# Reshaping a minibinder for a DUF503 protein

A tryptophan on a beta strand was the most distinctive residue of the site we are going to look at. Acidic side chains followed it along the strand, and a helix supplied more acids and a tyrosine. The target was a DUF503 domain-containing protein from a Clostridiales bacterium.

Here is the target sequence: MMHLLVVTASLRAPWCTSLKDKRSVVKPLVQKIRQQFNVSANESGHQDSHTMMEITIAGLSFDTASGDSLNEALYGFIQRNTQAEIIAWDAEYR

And here is the starting minibinder, 66 residues long: MEEYRRLQAKFYAAKSPEEALAYLRQAQAVLKRLAREGADPEEVERKAIVVKRMIKRVKKKIEAEQ

Every structure and every effect on binding was computed rather than measured.

On the binder's first helix, Arg5 made a backbone hydrogen bond with target Trp89 and a salt bridge with Asp90. Binder Gln8 and Tyr12 rested against that tryptophan, and Ala9 against target Ile87 and Ala88. On the binder's third helix, Arg46, Lys47, Arg53 and Arg57 faced the target's acids.

Each mutant was built on the best design so far, the incumbent, and compared with it.

## Glutamine 8 to asparagine, arginine 53 to glycine

We begin with binder Gln8, which leaned on target Trp89, and binder Arg53, which touched target Thr64 and Tyr93 and paired with Asp68. Shortening them to asparagine and glycine was predicted to be harmless, though no advance, so the starting design stayed.

Asn8 hydrogen-bonded to the backbone of target Trp89, and binder Arg46 to that of Tyr93, while Gly53 hardly reached Asp68. The new bonds may have offset the salt bridges lost at that aspartate.

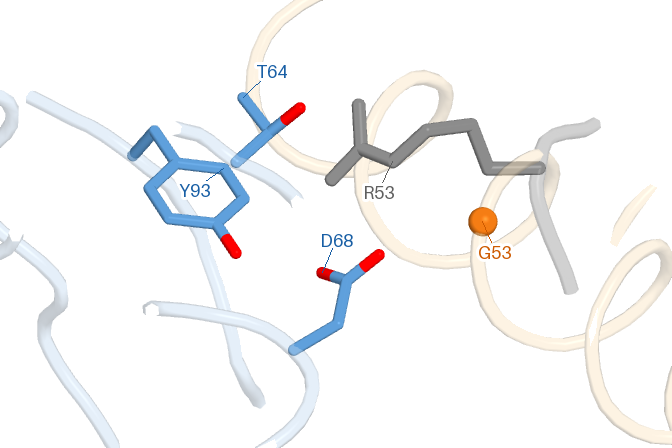
Binder arginine 53 to glycine, with the old residue gray, the new one orange, and target Thr64, Asp68 and Tyr93 blue. Only one of the repeated predictions is pictured each time, with dashes for its possible hydrogen bonds; the description keeps to bonds found in a majority of the models.

## Tyrosine 12 to phenylalanine, lysine 52 to arginine

Binder Tyr12, which lay against target Tyr75 and Trp89 and hydrogen-bonded to Asn71, became phenylalanine. Binder Lys52, with no lasting contact, became arginine. The modelled interface improved, and this mutant became the incumbent.

Phe12 kept both aromatic neighbours and added target Glu72, while binder Val50 reached target Tyr93. Since Arg52 found no partner, removing the hydroxyl, a group that is costly to bury, seemed the likelier cause.

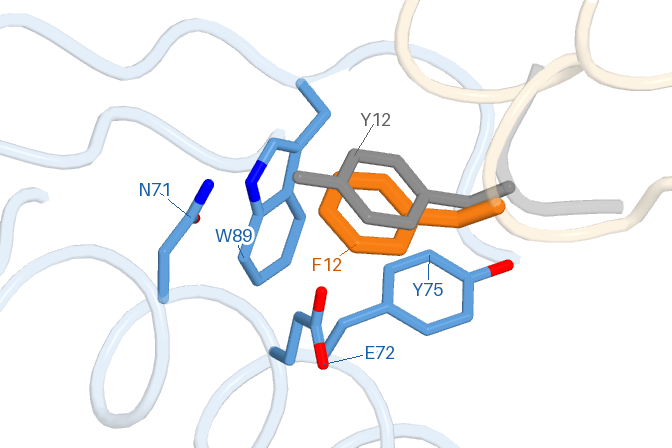
Binder tyrosine 12 to phenylalanine, among target Asn71, Glu72, Tyr75 and Trp89.

## Phenylalanine 12 to isoleucine, arginine 53 to lysine

Next, isoleucine replaced that new ring beside target Glu72, Tyr75 and Trp89, and lysine replaced binder Arg53, which bonded to target Thr64 and Asp68. The pair was predicted to be very harmful.

No reliable binding arrangement emerged. A branched side chain may fit poorly where a flat ring sat, but either substitution could have been responsible.

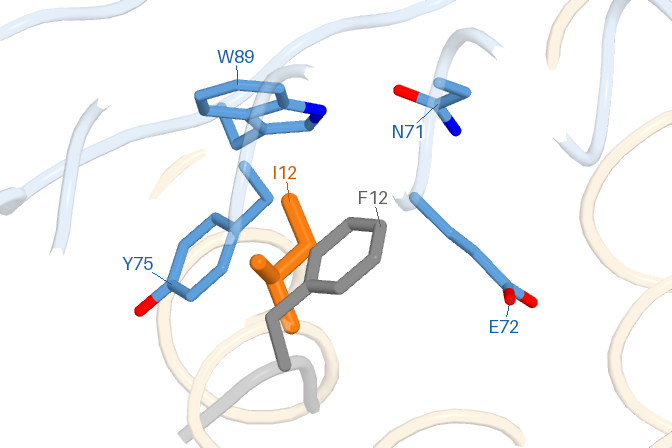
Binder phenylalanine 12 to isoleucine, overlaid on the incumbent's pose near target Tyr75 and Trp89.

## Alanine 9 to serine, arginine 53 to alanine, arginine 57 to glutamine

Binder Ala9, against target Ile87 and Ala88, became serine. Binder Arg53 and Arg57, paired with target Asp68 and Glu72, became alanine and glutamine. The modelled interface deteriorated sharply.

The binder could no longer be placed with confidence. Removing positive charge opposite an acidic helix was a plausible cause, although the serine may have contributed.

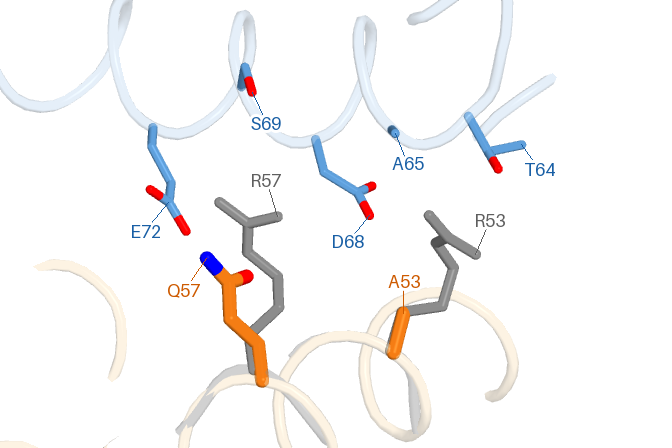
Binder arginine 53 to alanine and arginine 57 to glutamine, overlaid on the incumbent's pose near target Thr64, Asp68 and Glu72.

## Alanine 9 to leucine

What about leucine in place of binder Ala9, whose methyl group met target Ile87 and Ala88? This mutant was predicted to bind more weakly and was dropped.

Leu9 reached target Tyr75 and Ile86 and kept Ile87, but lost Ala88. I would infer that a small residue let the helix sit more snugly against the strand.

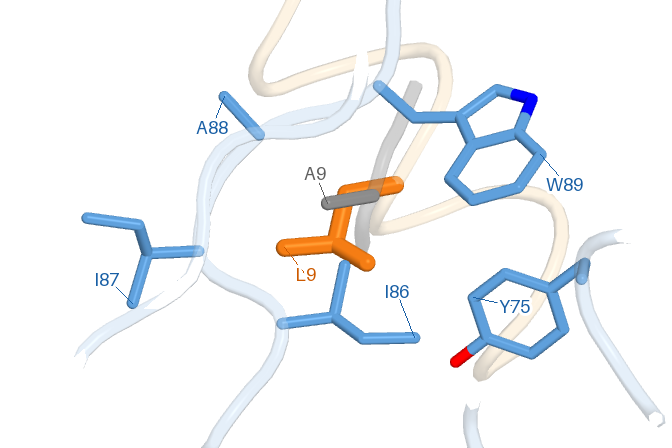
Binder alanine 9 to leucine, beside target Tyr75, Ile86, Ile87 and Ala88.

## Phenylalanine 12 to leucine, arginine 53 to glutamate

Here leucine took the place of binder Phe12 beside target Tyr75 and Trp89, and glutamate that of binder Arg53, the partner of target Asp68. Predicted binding fell steeply.

There was no trustworthy complex to inspect. Glutamate would be expected to repel Asp68, perhaps compounding the loss of the ring.

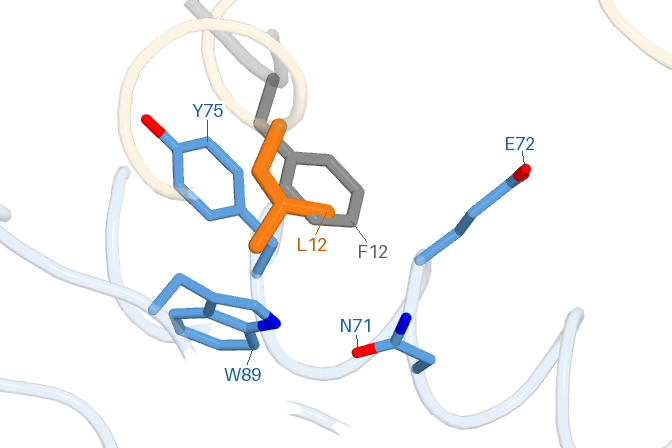
Binder phenylalanine 12 to leucine, superimposed on the incumbent's pose by target Glu72, Tyr75 and Trp89.

## Phenylalanine 12 to leucine, lysine 47 to leucine

The same leucine beside the target's aromatics now came with another in place of binder Lys47, which bridged target Asp90 and Glu92. Together they were predicted to be severely harmful.

The binder's position became uncertain. Aromatic packing and charge pairing had been removed at once, so we cannot divide the blame.

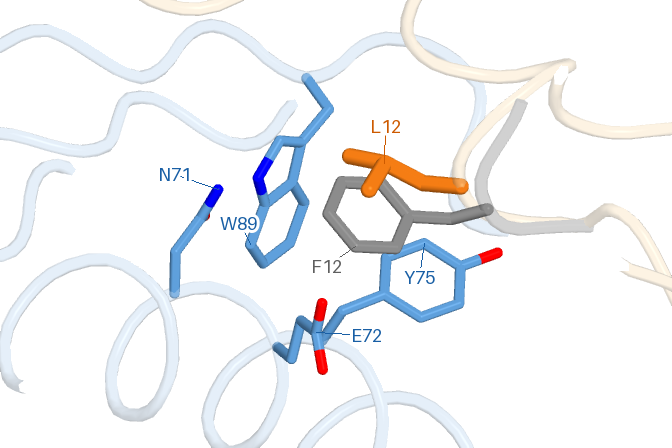
Binder phenylalanine 12 to leucine, set on the incumbent's pose with target Asn71, Glu72, Tyr75 and Trp89.

## Glutamine 8 to methionine

Binder Gln8, resting on target Trp89, was changed on its own to methionine. The mutant was predicted to bind more tightly and took over as incumbent.

Met8 touched the same tryptophan and gained no other partner. A flexible, nonpolar side chain probably suited the indole ring better than a polar amide had.

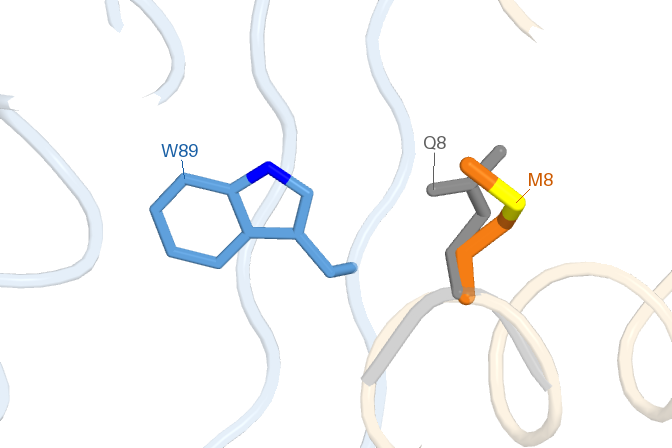
Binder glutamine 8 to methionine, next to target Trp89.

## Arginine 5 to lysine

Binder Arg5 lay against target Trp89 and Asp90, with a backbone hydrogen bond to the first and a salt bridge to the second. Substituting lysine left the modelled interface about as good as before, and the incumbent stood.

Lys5 lost the salt bridge, but touched target Ala88 and Asp90 and kept the backbone bond. That bond needs no particular side chain, which may explain the tolerance.

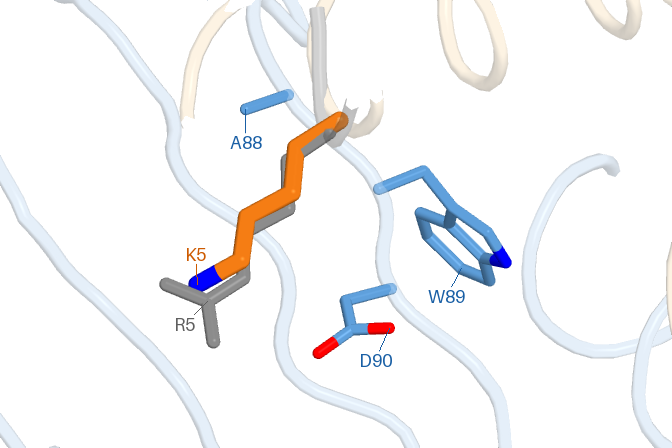
Binder arginine 5 to lysine, alongside target Ala88, Trp89 and Asp90.

## Lysine 47 to isoleucine

Now take binder Lys47, salt-bridged to target Asp90 and Glu92, and make it isoleucine. This lone substitution was predicted to be very harmful.

The binder adopted a different pose, with Ile47 against target Met52 and Ile87. That suggested the lysine's charge had helped fix the binder's position along the acidic strand.

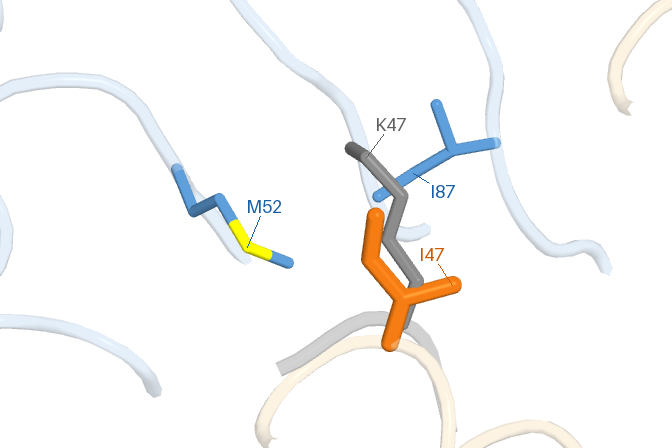
Binder lysine 47 to isoleucine near target Met52 and Ile87, with the old binder laid onto the new pose.

## Arginine 53 to leucine, methionine 54 to lysine

Binder Arg53 bonded to target Thr64 and Asp68, and its neighbour Met54 also leaned on Asp68. With leucine and lysine in their places, the mutant was predicted to bind far more weakly.

It found no convincing seat on the target. Moving the positive charge along by a residue apparently could not replace what the original pair supplied.

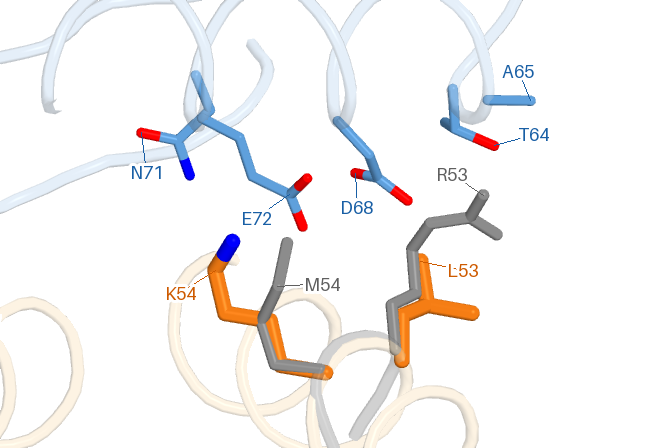
Binder arginine 53 to leucine and methionine 54 to lysine, overlaid on the incumbent's pose near target Thr64 and Asp68.

## Glutamate 43 to glutamine, arginine 46 to methionine

Binder Glu43, which only grazed target Glu92, became glutamine. Binder Arg46, paired with Glu92 and close to target Arg94, became methionine. The modelled interface deteriorated badly.

The complex was left ill defined. I would suspect the lost salt bridge first, although neither substitution was tested alone.

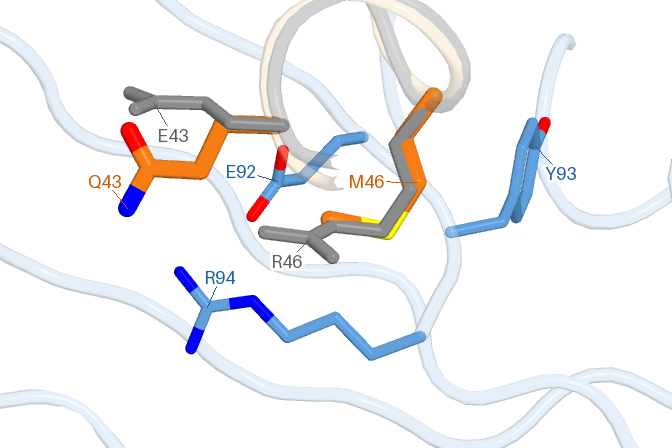
Binder glutamate 43 to glutamine and arginine 46 to methionine, set on the incumbent's pose by target Glu92, Tyr93 and Arg94.

## Phenylalanine 12 to tyrosine

This mutant returned the hydroxyl to binder Phe12, which sat among target Glu72, Tyr75 and Trp89. The substitution was predicted to be harmful, so phenylalanine stayed.

Tyr12 regained its hydrogen bond to target Asn71, but binder Arg5 and Met8 lost their packing against target Trp89. Accommodating the hydroxyl may have disturbed those neighbours. Notice that an added hydrogen bond can come with a net loss.

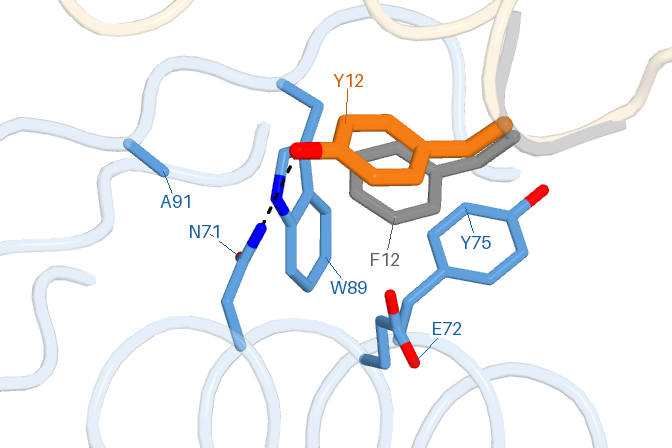
Binder phenylalanine 12 to tyrosine, amid target Asn71, Glu72, Tyr75 and Trp89.

## Alanine 9 to valine, arginine 46 to tryptophan

Valine replaced binder Ala9 against target Ile87 and Ala88, and tryptophan replaced binder Arg46 against target Glu92 and Arg94. Much weaker binding was predicted.

No dependable pose was found. Crowding at position 9 would agree with the leucine result, but the tryptophan also added bulk and removed a salt bridge.

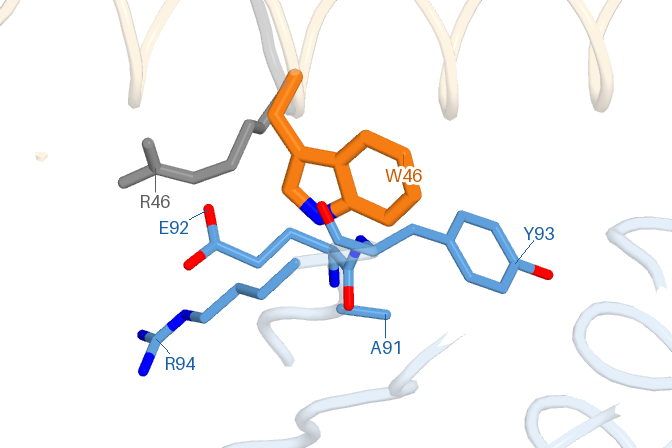
Binder arginine 46 to tryptophan, superimposed on the incumbent's pose near target Glu92, Tyr93 and Arg94.

## Arginine 5 to lysine, lysine 47 to methionine, valine 50 to arginine

Binder Arg5, at target Trp89 and Asp90, became lysine. Binder Lys47, bridging Asp90 and Glu92, became methionine, and binder Val50, against target Ala91 and Tyr93, became arginine. The combination was predicted to be highly damaging.

How the chains would meet was unclear. Lys5 alone had been tolerated, so suspicion fell on the charge lost at 47 or the bulky charge added at 50.

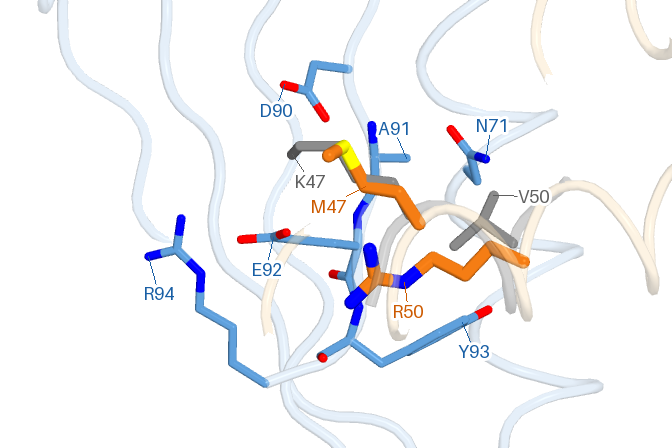
Binder lysine 47 to methionine and valine 50 to arginine, overlaid on the incumbent's pose by target Asp90, Ala91, Glu92 and Tyr93.

## Arginine 5 to leucine, phenylalanine 12 to tyrosine, valine 50 to leucine

Binder Arg5 and Phe12, both touching target Trp89, became leucine and tyrosine, while binder Val50, by target Ala91 and Tyr93, became leucine. The modelled interface deteriorated greatly.

The pose was too uncertain to interpret. Tyrosine alone had cost less, so one or both leucines probably added to the damage.

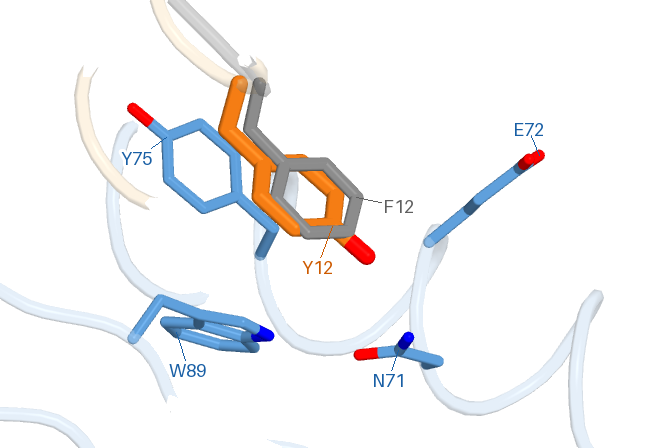
Binder phenylalanine 12 to tyrosine, placed on the incumbent's pose near target Asn71, Tyr75 and Trp89.

## Methionine 54 to glycine

Binder Met54 lay against target Asp68, and glycine removed its side chain altogether. The mutant was predicted to bind much more weakly.

It could not be positioned reliably, and the lost contact hardly explained so large an effect. Glycine may have loosened the helix, or the methionine may have supported the packing around it.

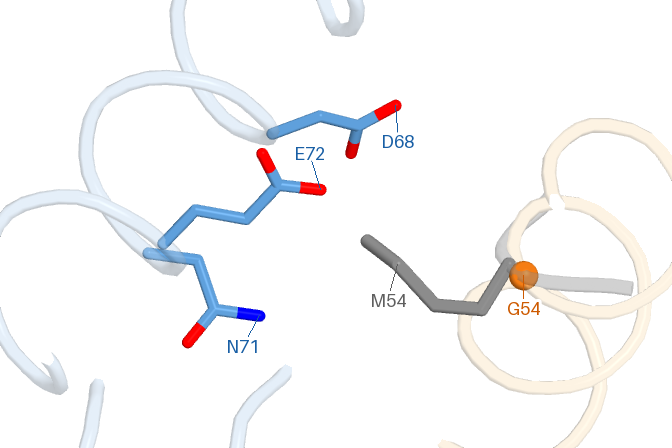
Binder methionine 54 to glycine, overlaid on the incumbent's pose beside target Asp68, Asn71 and Glu72.

## Phenylalanine 11 to lysine, glutamate 43 to lysine, isoleucine 49 to glutamate

Binder Phe11 and Ile49, neither in regular contact with the target, became lysine and glutamate. Binder Glu43, just brushing target Glu92, became lysine. The set was predicted to be helpful and was carried forward as the new incumbent.

Lys11 and Glu49 stayed off the interface, and Lys43 still only brushed Glu92. Binder Arg57 gained a salt bridge to target Asp68, while binder Arg53 lost its hydrogen bond to target Thr64. These contacts offered no clear explanation, though a better charge match near Glu92 or a more polar surface might have helped.

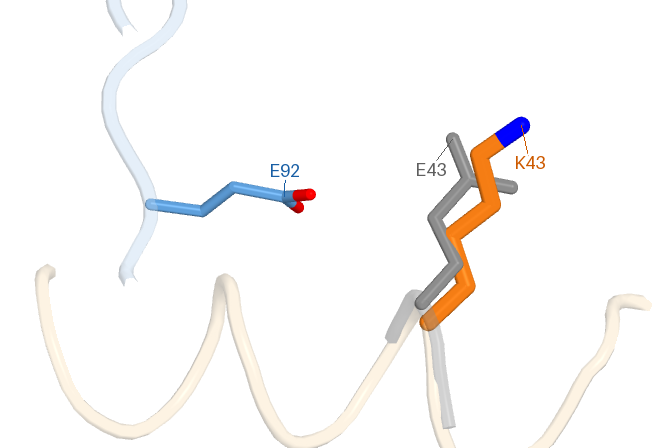
Binder glutamate 43 to lysine, near target Glu92.

## Phenylalanine 12 to tyrosine, lysine 43 to arginine, arginine 46 to lysine

Binder Phe12, among target Glu72, Tyr75 and Trp89, became tyrosine. Binder Lys43, at the fringe of target Glu92, became arginine, and binder Arg46, paired with that acid, became lysine. The combination was predicted to be harmless but no better, and the incumbent remained.

Tyr12 hydrogen-bonded to target Asn71 and Glu72. Arg43 took over the salt bridge to Glu92, and Lys46 bonded to the backbone of target Tyr93. These gains may have balanced the cost of the hydroxyl.

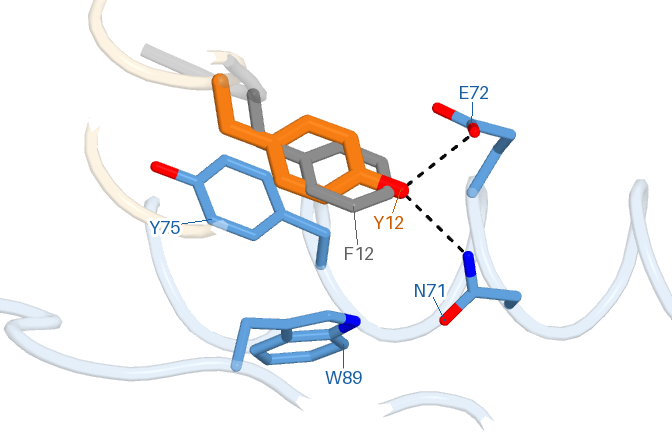
Binder phenylalanine 12 to tyrosine, with target Asn71, Glu72, Tyr75 and Trp89.

## What this target wants from a binder

The best design overall had this sequence: MEEYRRLMAKKFAAKSPEEALAYLRQAQAVLKRLAREGADPEKVERKAEVVRRMIKRVKKKIEAEQ

It carried tyrosine 12 to phenylalanine, lysine 52 to arginine, glutamine 8 to methionine, phenylalanine 11 to lysine, glutamate 43 to lysine and isoleucine 49 to glutamate. Its interface was modelled with confidence and was predicted to be far better than the starting one.

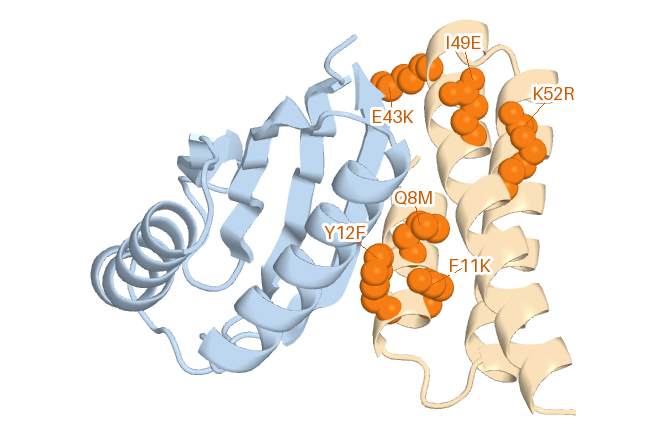
The whole final complex, with the target pale blue, the binder pale orange and the side chains that differ from the start as orange spheres.

So what should we take away? Around target Trp89 and Tyr75, the predictions favored nonpolar packing from the binder's first helix: methionine at 8, a small alanine at 9 and phenylalanine at 12. Position 5 supplied a backbone hydrogen bond and accepted arginine or lysine.

On the third helix, they favored positive charge facing the target's acids. Binder Lys47, paired with target Asp90 and Glu92, was the clearest case. An arginine reaching Glu92, from 46 or perhaps 43, also appeared useful. Binder Arg53 and Arg57 paired with target Asp68, although one mutant lost Arg53 without a net penalty. Among these charges, the best design kept Val50 against target Tyr93 and methionine at 54.

The predictions argued against bulk at binder position 9, a hydrophobic residue at 47, glycine at 54 and an uncompensated tyrosine at 12. Aliphatic residues at 12 also fared badly, but they were only tried alongside other substitutions, so that warning is less certain.